Scientist: What is the target, and where is its site?

Colleague: It is an IS116/IS110/IS902 transposase C-terminal domain-containing protein from Bacteroides gallinaceum. The site is mostly helical, mixing hydrophobic and charged residues. All structures and binding outcomes here come from computation, not measurement.

Scientist: The binder is an antibody Fv, numbered sequentially along each chain.

Target: MVTQLSKEVRYKKNMELIRSIPGIGLITGITFLVEIEDITRFQSNDKFAGFIGIIPCCHSSGEKDNKGEMTPRGQVNMKAALIESSWIAARVDPVLTLSFNKYCRRMESNKAIIRIARKLSNRIYFVLTKQTKYVCGVVQ

Starting design: VH: QVQLQESGPGLVKPSETLSLTCAVSGYSSSSIYYWGWIRQPPGKGLEWIGSISYSGNTNYNPSLKSRVTISVDTSKNQFSLKLSSVTAADTAVYYCAGGNILSQHFDNWGQGTLVTVSS VL: QSVLTQPPSVSAAPGQKVTISCSGSSSNIGRGPLSWYQQLPGTAPKRLIYDSSRRSSGIPDRFSGSKSGTSATLGITGLQTGDEADYYCGTLDGAFEIVFGGGTKLEIK

A model of the two together, with the target as the first chain:
Amino acid sequence: MVTQLSKEVRYKKNMELIRSIPGIGLITGITFLVEIEDITRFQSNDKFAGFIGIIPCCHSSGEKDNKGEMTPRGQVNMKAALIESSWIAARVDPVLTLSFNKYCRRMESNKAIIRIARKLSNRIYFVLTKQTKYVCGVVQ
Amino acid sequence: QVQLQESGPGLVKPSETLSLTCAVSGYSSSSIYYWGWIRQPPGKGLEWIGSISYSGNTNYNPSLKSRVTISVDTSKNQFSLKLSSVTAADTAVYYCAGGNILSQHFDNWGQGTLVTVSS
Amino acid sequence: QSVLTQPPSVSAAPGQKVTISCSGSSSNIGRGPLSWYQQLPGTAPKRLIYDSSRRSSGIPDRFSGSKSGTSATLGITGLQTGDEADYYCGTLDGAFEIVFGGGTKLEIK
């Protein structure tokens, strides 16, 4: 039907958009789009970051069980996927490499990667809200 | 508590493929997000072989990358190592280990298994 | 690949203290967190210290770690004969590869 066909096209488009961000592959893209459903439900980058669980105040609204071991589908969640993608992005995206190295001068890398994860969440929010592919240097 | 156990042949012929499996048991922690393989030749130090995340992303030691494949089977809670075209220089104790995605450190180690490459 | 340099061996008497150094560069130790591992004879490595200075669960406070610039130090006080082992530092380098130091043999005499 028309509505179902429109959802399939939107999903395919959103997968192209999110995967245009260096560090975000198929698995992370699927994880995010399934959980987000509609990015417009988030009023801001901060609200989106809180939903993912990468800022301090999100513990009360986030998942209680954050299993990342080789257990069933419950191991995969948005926060873990974003952190993994952040490690990849810090390795392959020159802008994020520079940011990561700068953070590591004054903090341990486990804290620095959370700063990179916040930057990556901002990029996801941007491409999905603006419906445009990621361009290096457009989103901080 | 999480436990890791290596298994596989203890003897491999030169030019063949070394194949090991790491079985993971005792799920109670949400802190382990990736797995690695490390080896230690007799009388020598530790050498990182590579790592794999829960989503299947791999990162390999460049000196071994052309010969290494690491994979995960989440349905069996197992990770594997394949190292092709082995020589006597690949004789070592092989460890599997698990790590925290935030710090990329190995906080859980298997007991290790000796693999000898010999005719 | 990066190099982490440790002294090949150190020795001390029971009850004394010892430090084990790990020297690197701005591209490895100066960039990220460092771990320390103890390997008792015939056993697998065991993580003592992570994030440069945090003790793993069950590790007594006579083990300590610190990092300054491109160097890290493992300190052990109140040495016991059971501390005789090989000690390794490890970190994530600037190429995002995991590297270990060459190891330090601690002899208790």
């Amino acid at each position: 039907m028309v509505t179902q066909l429109s959802k399939e096209v939107r999903y395919k488009k959103n997968m192209e958009l999110i995967r245009s961000i260096p560090g975000i592959g198929l698995i992370t893209g699927i994880t995010f789009l399934v959980e987000i459903e509609d990015i417009t439900r988030f009023q801001s980058n901060d609200k989106f970051a809180g939903f993912i669980g990468i800022i301090p105040c999100c513990h009360s609204s986030g998942e209680k069980d954050n299993k990342g071991e080789m257990t069933p589908r419950g191991q995969v969640n948005m926060k873990a996927a974003l952190i993994e993608s952040s490690w990849i992005a810090a390795r392959v995206d020159p802008v994020l490499t520079l940011s990561f190295n700068k953070y590591c001068r004054r903090m341990e890398s486990n804290k620095a990667i959370i700063r990179i994860a916040r930057k990556l969440s901002n990029r996801i929010y941007f491409v999905l809200t603006k419906q445009t592919k990621y361009v290096c240097g457009v989103v901080q | 508590q999480v436990q890791l156990q290596e298994s596989g042949p203890g003897l491999v012929k030169p030019s063949e493929t070394l194949s090991l499996t790491c079985a993971v048991s005792g799920y109670s922690s949400s802190s382990i997000y990736y797995w690695g393989w490390i080896r230690q030749p007799p009388g020598k130090g530790l050498e990182w072989i590579g790592s794999i995340s829960y989503s299947g992303n791999t990162n390999y030691n460049p000196s071994l990358k052309s010969r290494v494949t690491i994979s995960v089977d989440t349905s069996k809670n197992q990770f594997s190592l394949k190292l092709s075209s082995v020589t006597a220089a690949d004789t070592a104790v092989y460890y599997c280990a698990g790590g925290n995605i935030l710090s990329q450190h190995f906080d859980n180690w298997g007991q290790g298994t000796l693999v000898t490459v010999s005719s | 690949q990066s190099v982490l340099t440790q002294p090949p061996s150190v020795s001390a008497a029971p009850g004394q203290k010892v430090t084990i150094s790990c020297s690197g560069s701005s591209s490895n130790i100066g960039r990220g967190p460092l771990s320390w591992y103890q390997q008792l004879p015939g056993t697998a490595p065991k993580r003592l210290i992570y994030d440069s200075s945090r003790r793993s669960s069950g590790i007594p406070d006579r083990f300590s770690g610190s990092k300054s610039g491109t160097s890290a130090t493992l300190g052990i006080t109140g040495l016991q004969t059971g501390d005789e082992a090989d000690y390794y530092c490890g970190t994530l380098d600037g190429a995002f590869e995991i590297v270990f130091g060459g190891g330090t043999k601690l002899e208790i005499k």

What does phenylalanine in place of light-chain Arg31, in CDR-L1, do?

Colleague: Predicted affinity increases. Arginine has no stable contact, whereas phenylalanine rests against target Thr97 and Phe100, probably burying hydrophobic surface. This candidate becomes the incumbent, the design to beat.

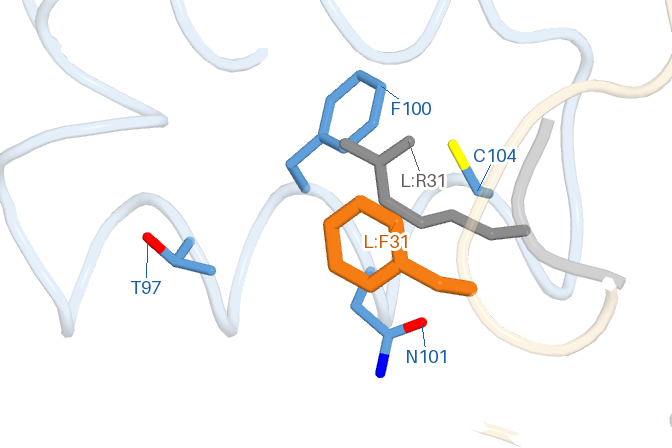
Phenylalanine (orange) in place of light-chain Arg31 (gray), with target Thr97 and Phe100 (blue). The close-ups each come from a single predicted structure, whose polar contacts are dashed; the discussion ignores those that don't recur across predictions.

Scientist: And leucine in place of light-chain Phe31?

Colleague: It is predicted to bind far worse, so phenylalanine stays. No reliable pose emerges; perhaps leucine cannot match the flat ring's fit against target Thr97 and Phe100.

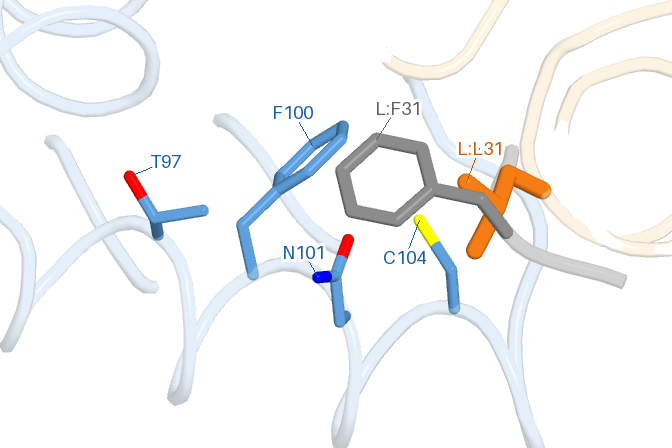
Leucine in place of light-chain Phe31, with target Thr97 and Phe100.

Scientist: What about asparagine in place of heavy-chain Ile101, in CDR-H3?

Colleague: That is expected to reduce affinity. Isoleucine lies against target Ile83 and Glu84 and makes a backbone hydrogen bond to Trp87. Asparagine instead bonds to target Thr31 in a different pose, suggesting the original needs a nonpolar side chain here.

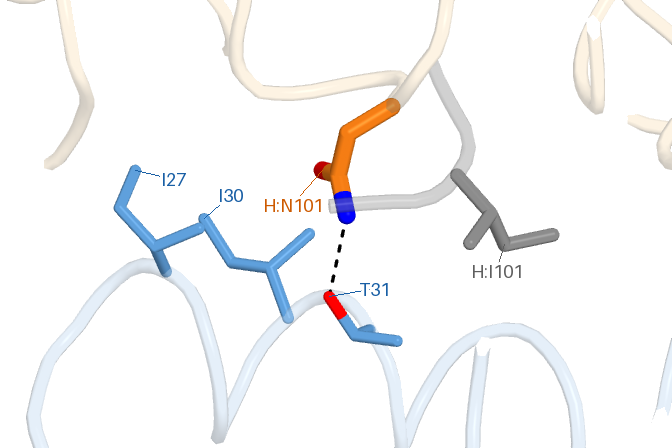
Asparagine in place of heavy-chain Ile101, with target Ile27 and Thr31, the old binder overlaid on the new pose.

Scientist: Arginine in place of both heavy-chain Gln104, in CDR-H3, and light-chain Phe31?

Colleague: The pair is predicted to be neutral, so the incumbent stays. In a shifted pose, Arg104 keeps glutamine's contact with target Trp87 and adds a salt bridge to Glu84, which heavy-chain Tyr54 now also touches. Arg31 loses the ring's packing and only grazes target Asn101 and Cys104. Gains and losses may cancel.

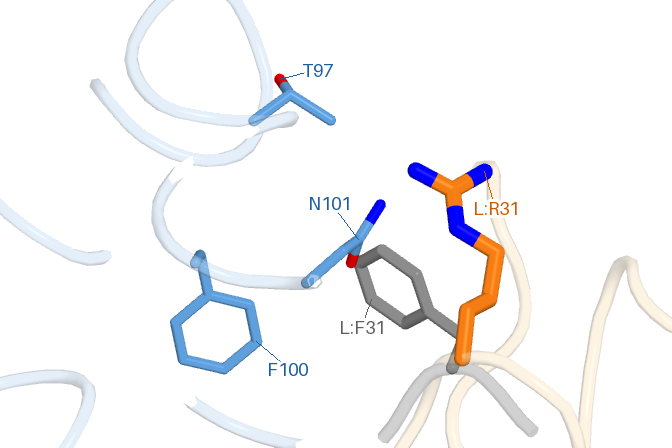
Arginine in place of light-chain Phe31, with target Thr97, Phe100 and Asn101.

Scientist: How does glutamine in place of light-chain Ala95, in CDR-L3, fare?

Colleague: Predicted affinity decreases sharply, and the pose becomes uncertain. Alanine has no lasting target contact, so contacts don't explain this.

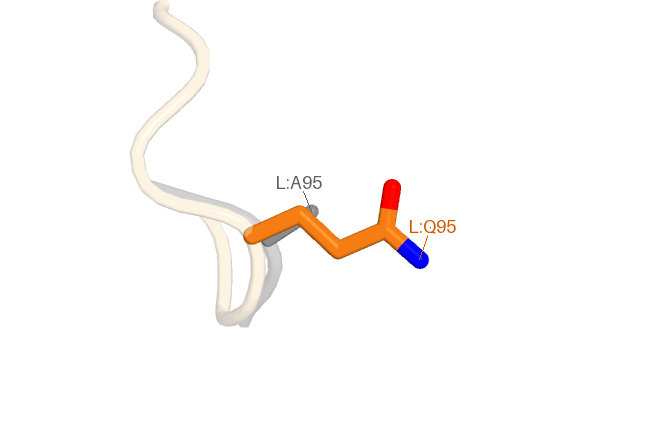
Glutamine in place of light-chain Ala95, overlaid on the earlier pose, with no target residue nearby.

Scientist: Serine in place of heavy-chain Asn59, in CDR-H2, with phenylalanine in place of heavy-chain Gln104?

Colleague: This candidate is predicted to bind much worse. Asn59 has no regular target partner and Gln104 leans on target Trp87, but their replacements cannot be placed reliably. Either edit could be responsible.

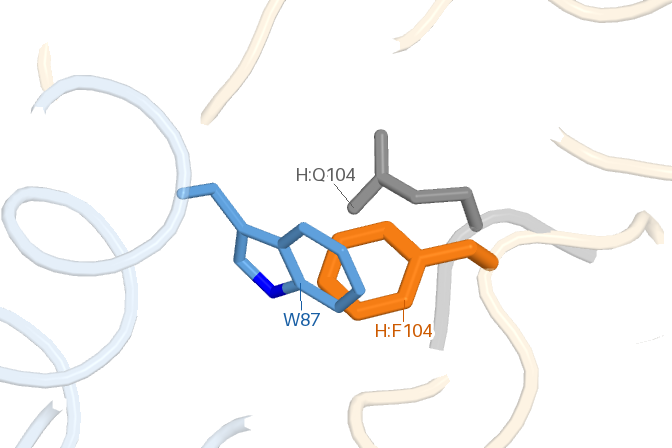
Phenylalanine in place of heavy-chain Gln104, overlaid on the earlier pose, with target Trp87.

Scientist: Serine in place of heavy-chain Asn57, in CDR-H2, with leucine in place of heavy-chain Gln104?

Colleague: Together they are predicted to diminish binding. The pose changes: position 57 goes from brushing target Glu84 to brushing Val34, Glu35 and Glu37, while position 104 loses target Trp87 and finds no substitute.

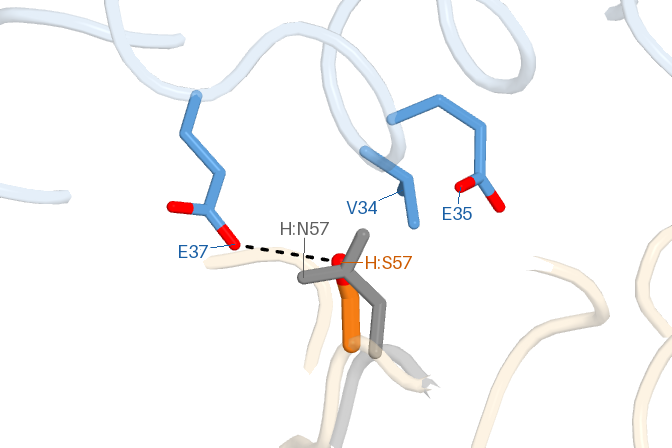
Serine in place of heavy-chain Asn57, with target Val34, Glu35 and Glu37, the old binder overlaid on the new pose.

Scientist: Aspartate in place of heavy-chain Asn59, with methionine in place of heavy-chain Ser103, in CDR-H3?

Colleague: That is predicted to be strongly deleterious, with no dependable pose. Ser103 only skims target Trp87 and Asn59 makes no steady contact, so lost contacts explain little.

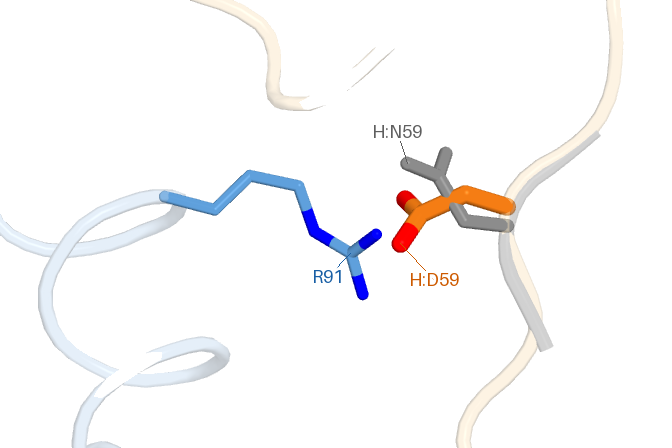
Aspartate in place of heavy-chain Asn59, overlaid on the earlier pose, with target Arg91.

Scientist: Phenylalanine in place of heavy-chain Ser53, in CDR-H2, with tyrosine in place of light-chain Phe96, in CDR-L3?

Colleague: Predicted affinity decreases greatly. Ser53 hydrogen-bonds to target Glu84, and Phe96 sits against target Trp87 and Arg91. The candidate has no convincing pose. Trading serine's hydroxyl for a bulky ring could be costly, but neither edit is isolated.

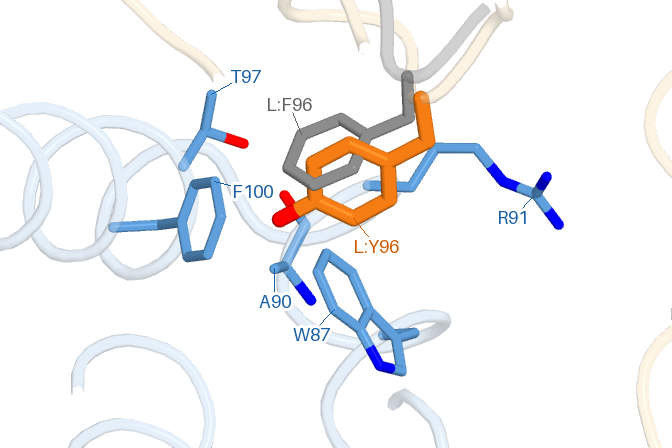
Tyrosine in place of light-chain Phe96, overlaid on the earlier pose, with target Trp87 and Arg91.

Scientist: What about arginine in place of heavy-chain Ser53?

Colleague: It is expected to reduce affinity substantially. The bond to target Glu84 gives way to another pose, where arginine touches target Val34, bonds to its backbone and forms a salt bridge with Glu37. Despite its complementary charge, arginine may be too long to fit beside Glu84.

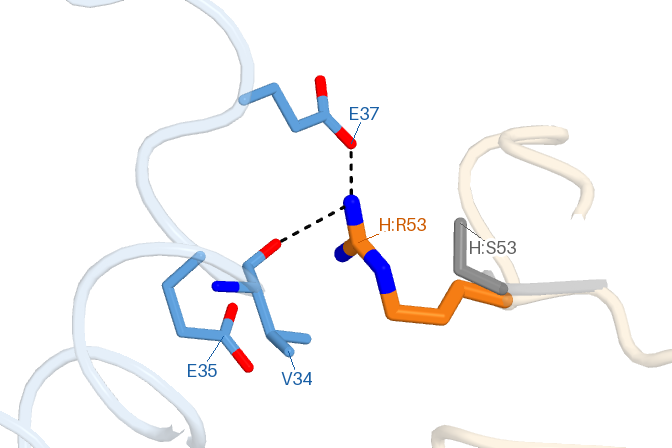
Arginine in place of heavy-chain Ser53, with target Val34 and Glu37, the old binder overlaid on the new pose.

Scientist: Threonine in place of light-chain Phe31, with asparagine in place of light-chain Arg54, in CDR-L2?

Colleague: The candidate is predicted to bind far worse, and its placement is unresolved. Phe31 covers target Thr97 and Phe100, while Arg54 meets target Glu108; the shorter replacements may reach neither patch.

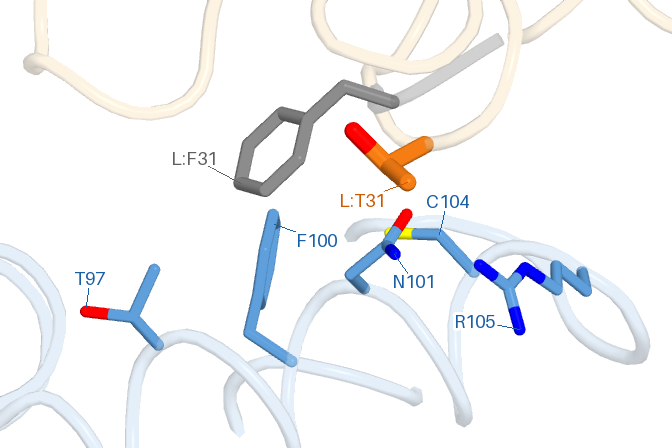
Threonine in place of light-chain Phe31, overlaid on the earlier pose, with target Thr97 and Phe100.

Scientist: Aspartate in place of both heavy-chain Ser103 and light-chain Leu92, in CDR-L3?

Colleague: They are predicted to diminish binding severely, leaving no trustworthy pose. Ser103 grazes target Trp87, and Leu92 has no persistent contact. Burying negative charges near the target's aromatic residues might be the cost.

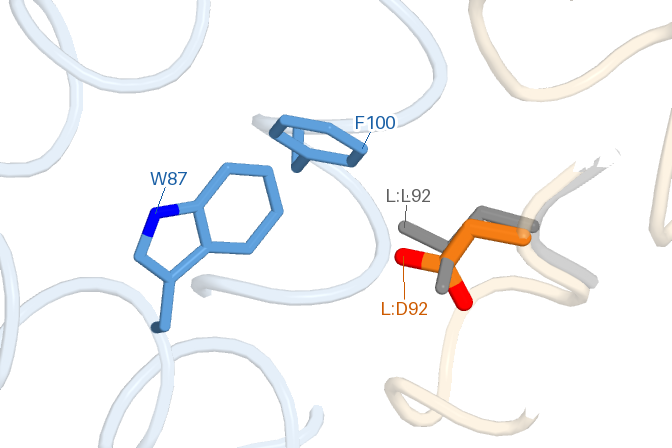
Aspartate in place of light-chain Leu92, overlaid on the earlier pose, with target Trp87 and Phe100.

Scientist: Arginine in place of light-chain Phe31, with isoleucine in place of light-chain Leu92?

Colleague: This is predicted to boost binding and becomes the incumbent. Phenylalanine's packing disappears, both new residues lightly touch target Arg91, and heavy-chain Ser55 gains a backbone hydrogen bond to target Glu84. With Arg31 restored, only Ile92 differs from the start, so it accounts for the gain over that design, perhaps by adjusting the loop's shape.

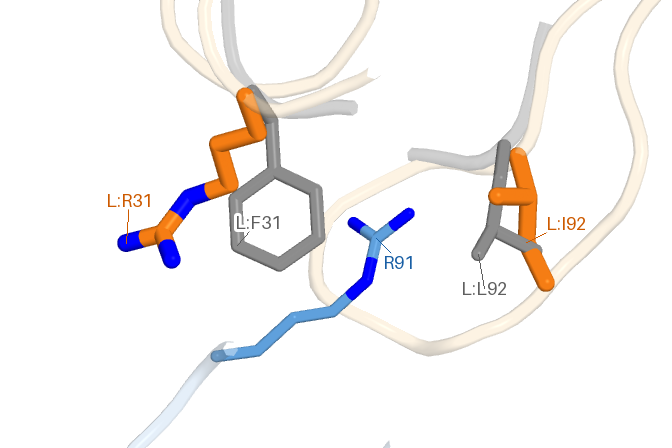
Arginine and isoleucine in place of light-chain Phe31 and Leu92, with target Arg91, the old binder overlaid on the new pose.

Scientist: Histidine in place of light-chain Arg54, with leucine in place of light-chain Asp93, in CDR-L3?

Colleague: Predicted affinity is essentially unchanged, and neither edit is kept. Histidine preserves the contact with target Glu108. Leu93 only brushes target Arg91, and the backbone bond to it passes from position 93 to light-chain Ile92. Gains and losses elsewhere, around target Glu84, Ile88 and Arg91, apparently balance.

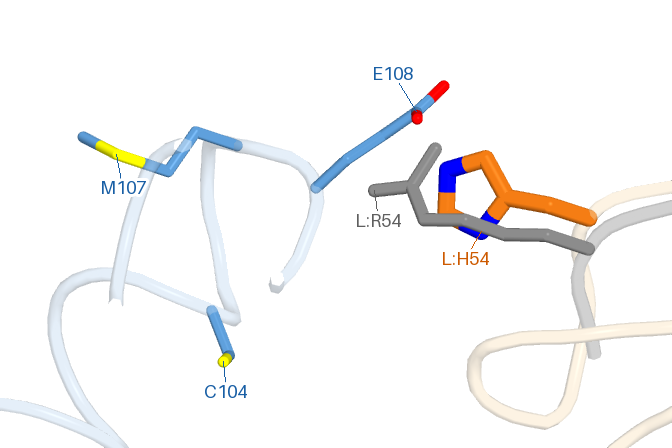
Histidine in place of light-chain Arg54, with target Met107 and Glu108.

Scientist: Isoleucine in place of heavy-chain Tyr34, in CDR-H1, with proline in place of heavy-chain Gln104?

Colleague: The combination is predicted to be highly deleterious. Position 34 has no stable contact either way. Proline still meets target Trp87 but lacks glutamine's hydrogen bond to Arg91. Heavy-chain Tyr54 loses its bond to target Asn77, and both it and neighbouring Ser55 lose backbone bonds to target Glu84.

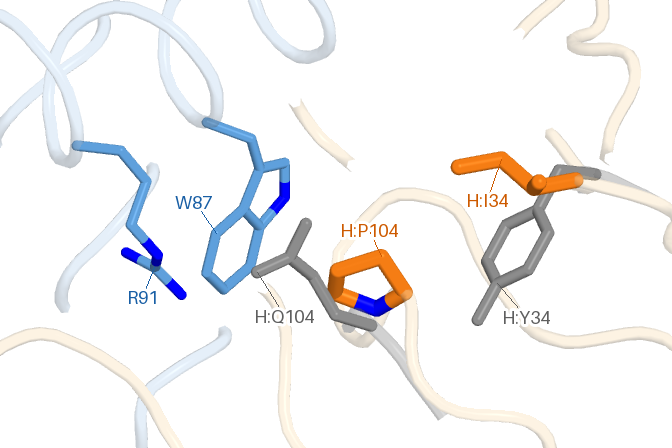
Isoleucine and proline in place of heavy-chain Tyr34 and Gln104, with target Trp87 and Arg91.

Scientist: Proline in place of heavy-chain Gln104, with leucine in place of light-chain Pro33, in CDR-L1?

Colleague: These are expected to enhance affinity, and both are kept. Proline again retains target Trp87 and gives up the Arg91 bond. Leu33, unlike Pro33, nestles against target Phe100. Heavy-chain Ser53 and Asn57 gain contacts with target Glu84, while light-chain Phe96 leaves target Ile88 and Arg91. Since the previous candidate shares Pro104, losing Tyr34 may hurt there, Leu33 may compensate here, or both.

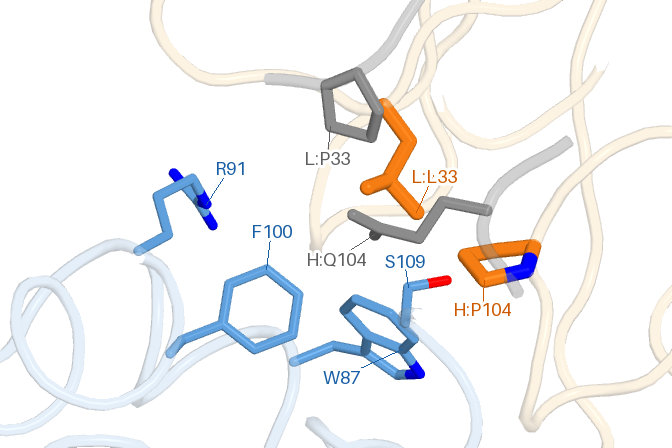
Proline in place of heavy-chain Gln104 and leucine in place of light-chain Pro33, with target Trp87, Arg91 and Phe100.

Scientist: Which design is best overall?

Colleague: This incumbent, carrying heavy-chain Pro104 and light-chain Leu33 and Ile92. It is predicted to bind far better than the start, with moderate confidence in the interface.

Final design: VH: QVQLQESGPGLVKPSETLSLTCAVSGYSSSSIYYWGWIRQPPGKGLEWIGSISYSGNTNYNPSLKSRVTISVDTSKNQFSLKLSSVTAADTAVYYCAGGNILSPHFDNWGQGTLVTVSS VL: QSVLTQPPSVSAAPGQKVTISCSGSSSNIGRGLLSWYQQLPGTAPKRLIYDSSRRSSGIPDRFSGSKSGTSATLGITGLQTGDEADYYCGTIDGAFEIVFGGGTKLEIK

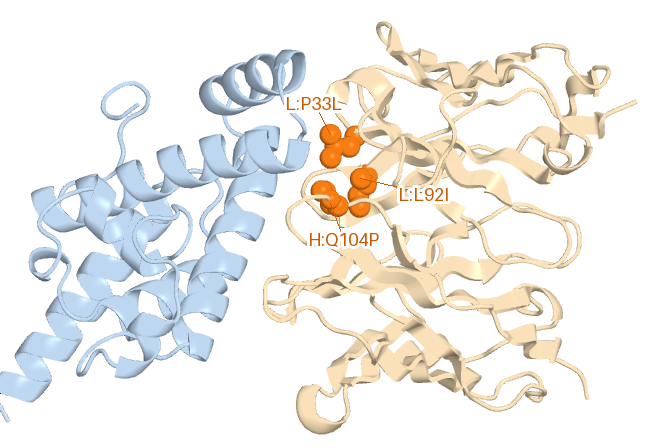
The final complex, target pale blue and binder pale orange, with side chains that differ from the start as orange spheres.

Scientist: So what does this target want?

Colleague: The predictions favor compact hydrogen-bonding residues around target Glu84: heavy-chain Ser53, Ser55 and Asn57, with Tyr54 lying along the helix. They favor aliphatic heavy-chain Ile101 and Leu102 against target Ile83, and nonpolar rings, heavy-chain Pro104 and light-chain Phe96, against target Trp87. Target Phe100 suits a hydrophobic partner, light-chain Phe31 or Leu33, and isoleucine is preferred at light-chain position 92.

They disfavor bulk at heavy-chain position 53, asparagine at heavy-chain 101, leucine at light-chain 31 and glutamine at light-chain 95. Replacing heavy-chain Tyr34 or Asn59, or adding aspartates near the interface, also looks risky, though only paired edits support that.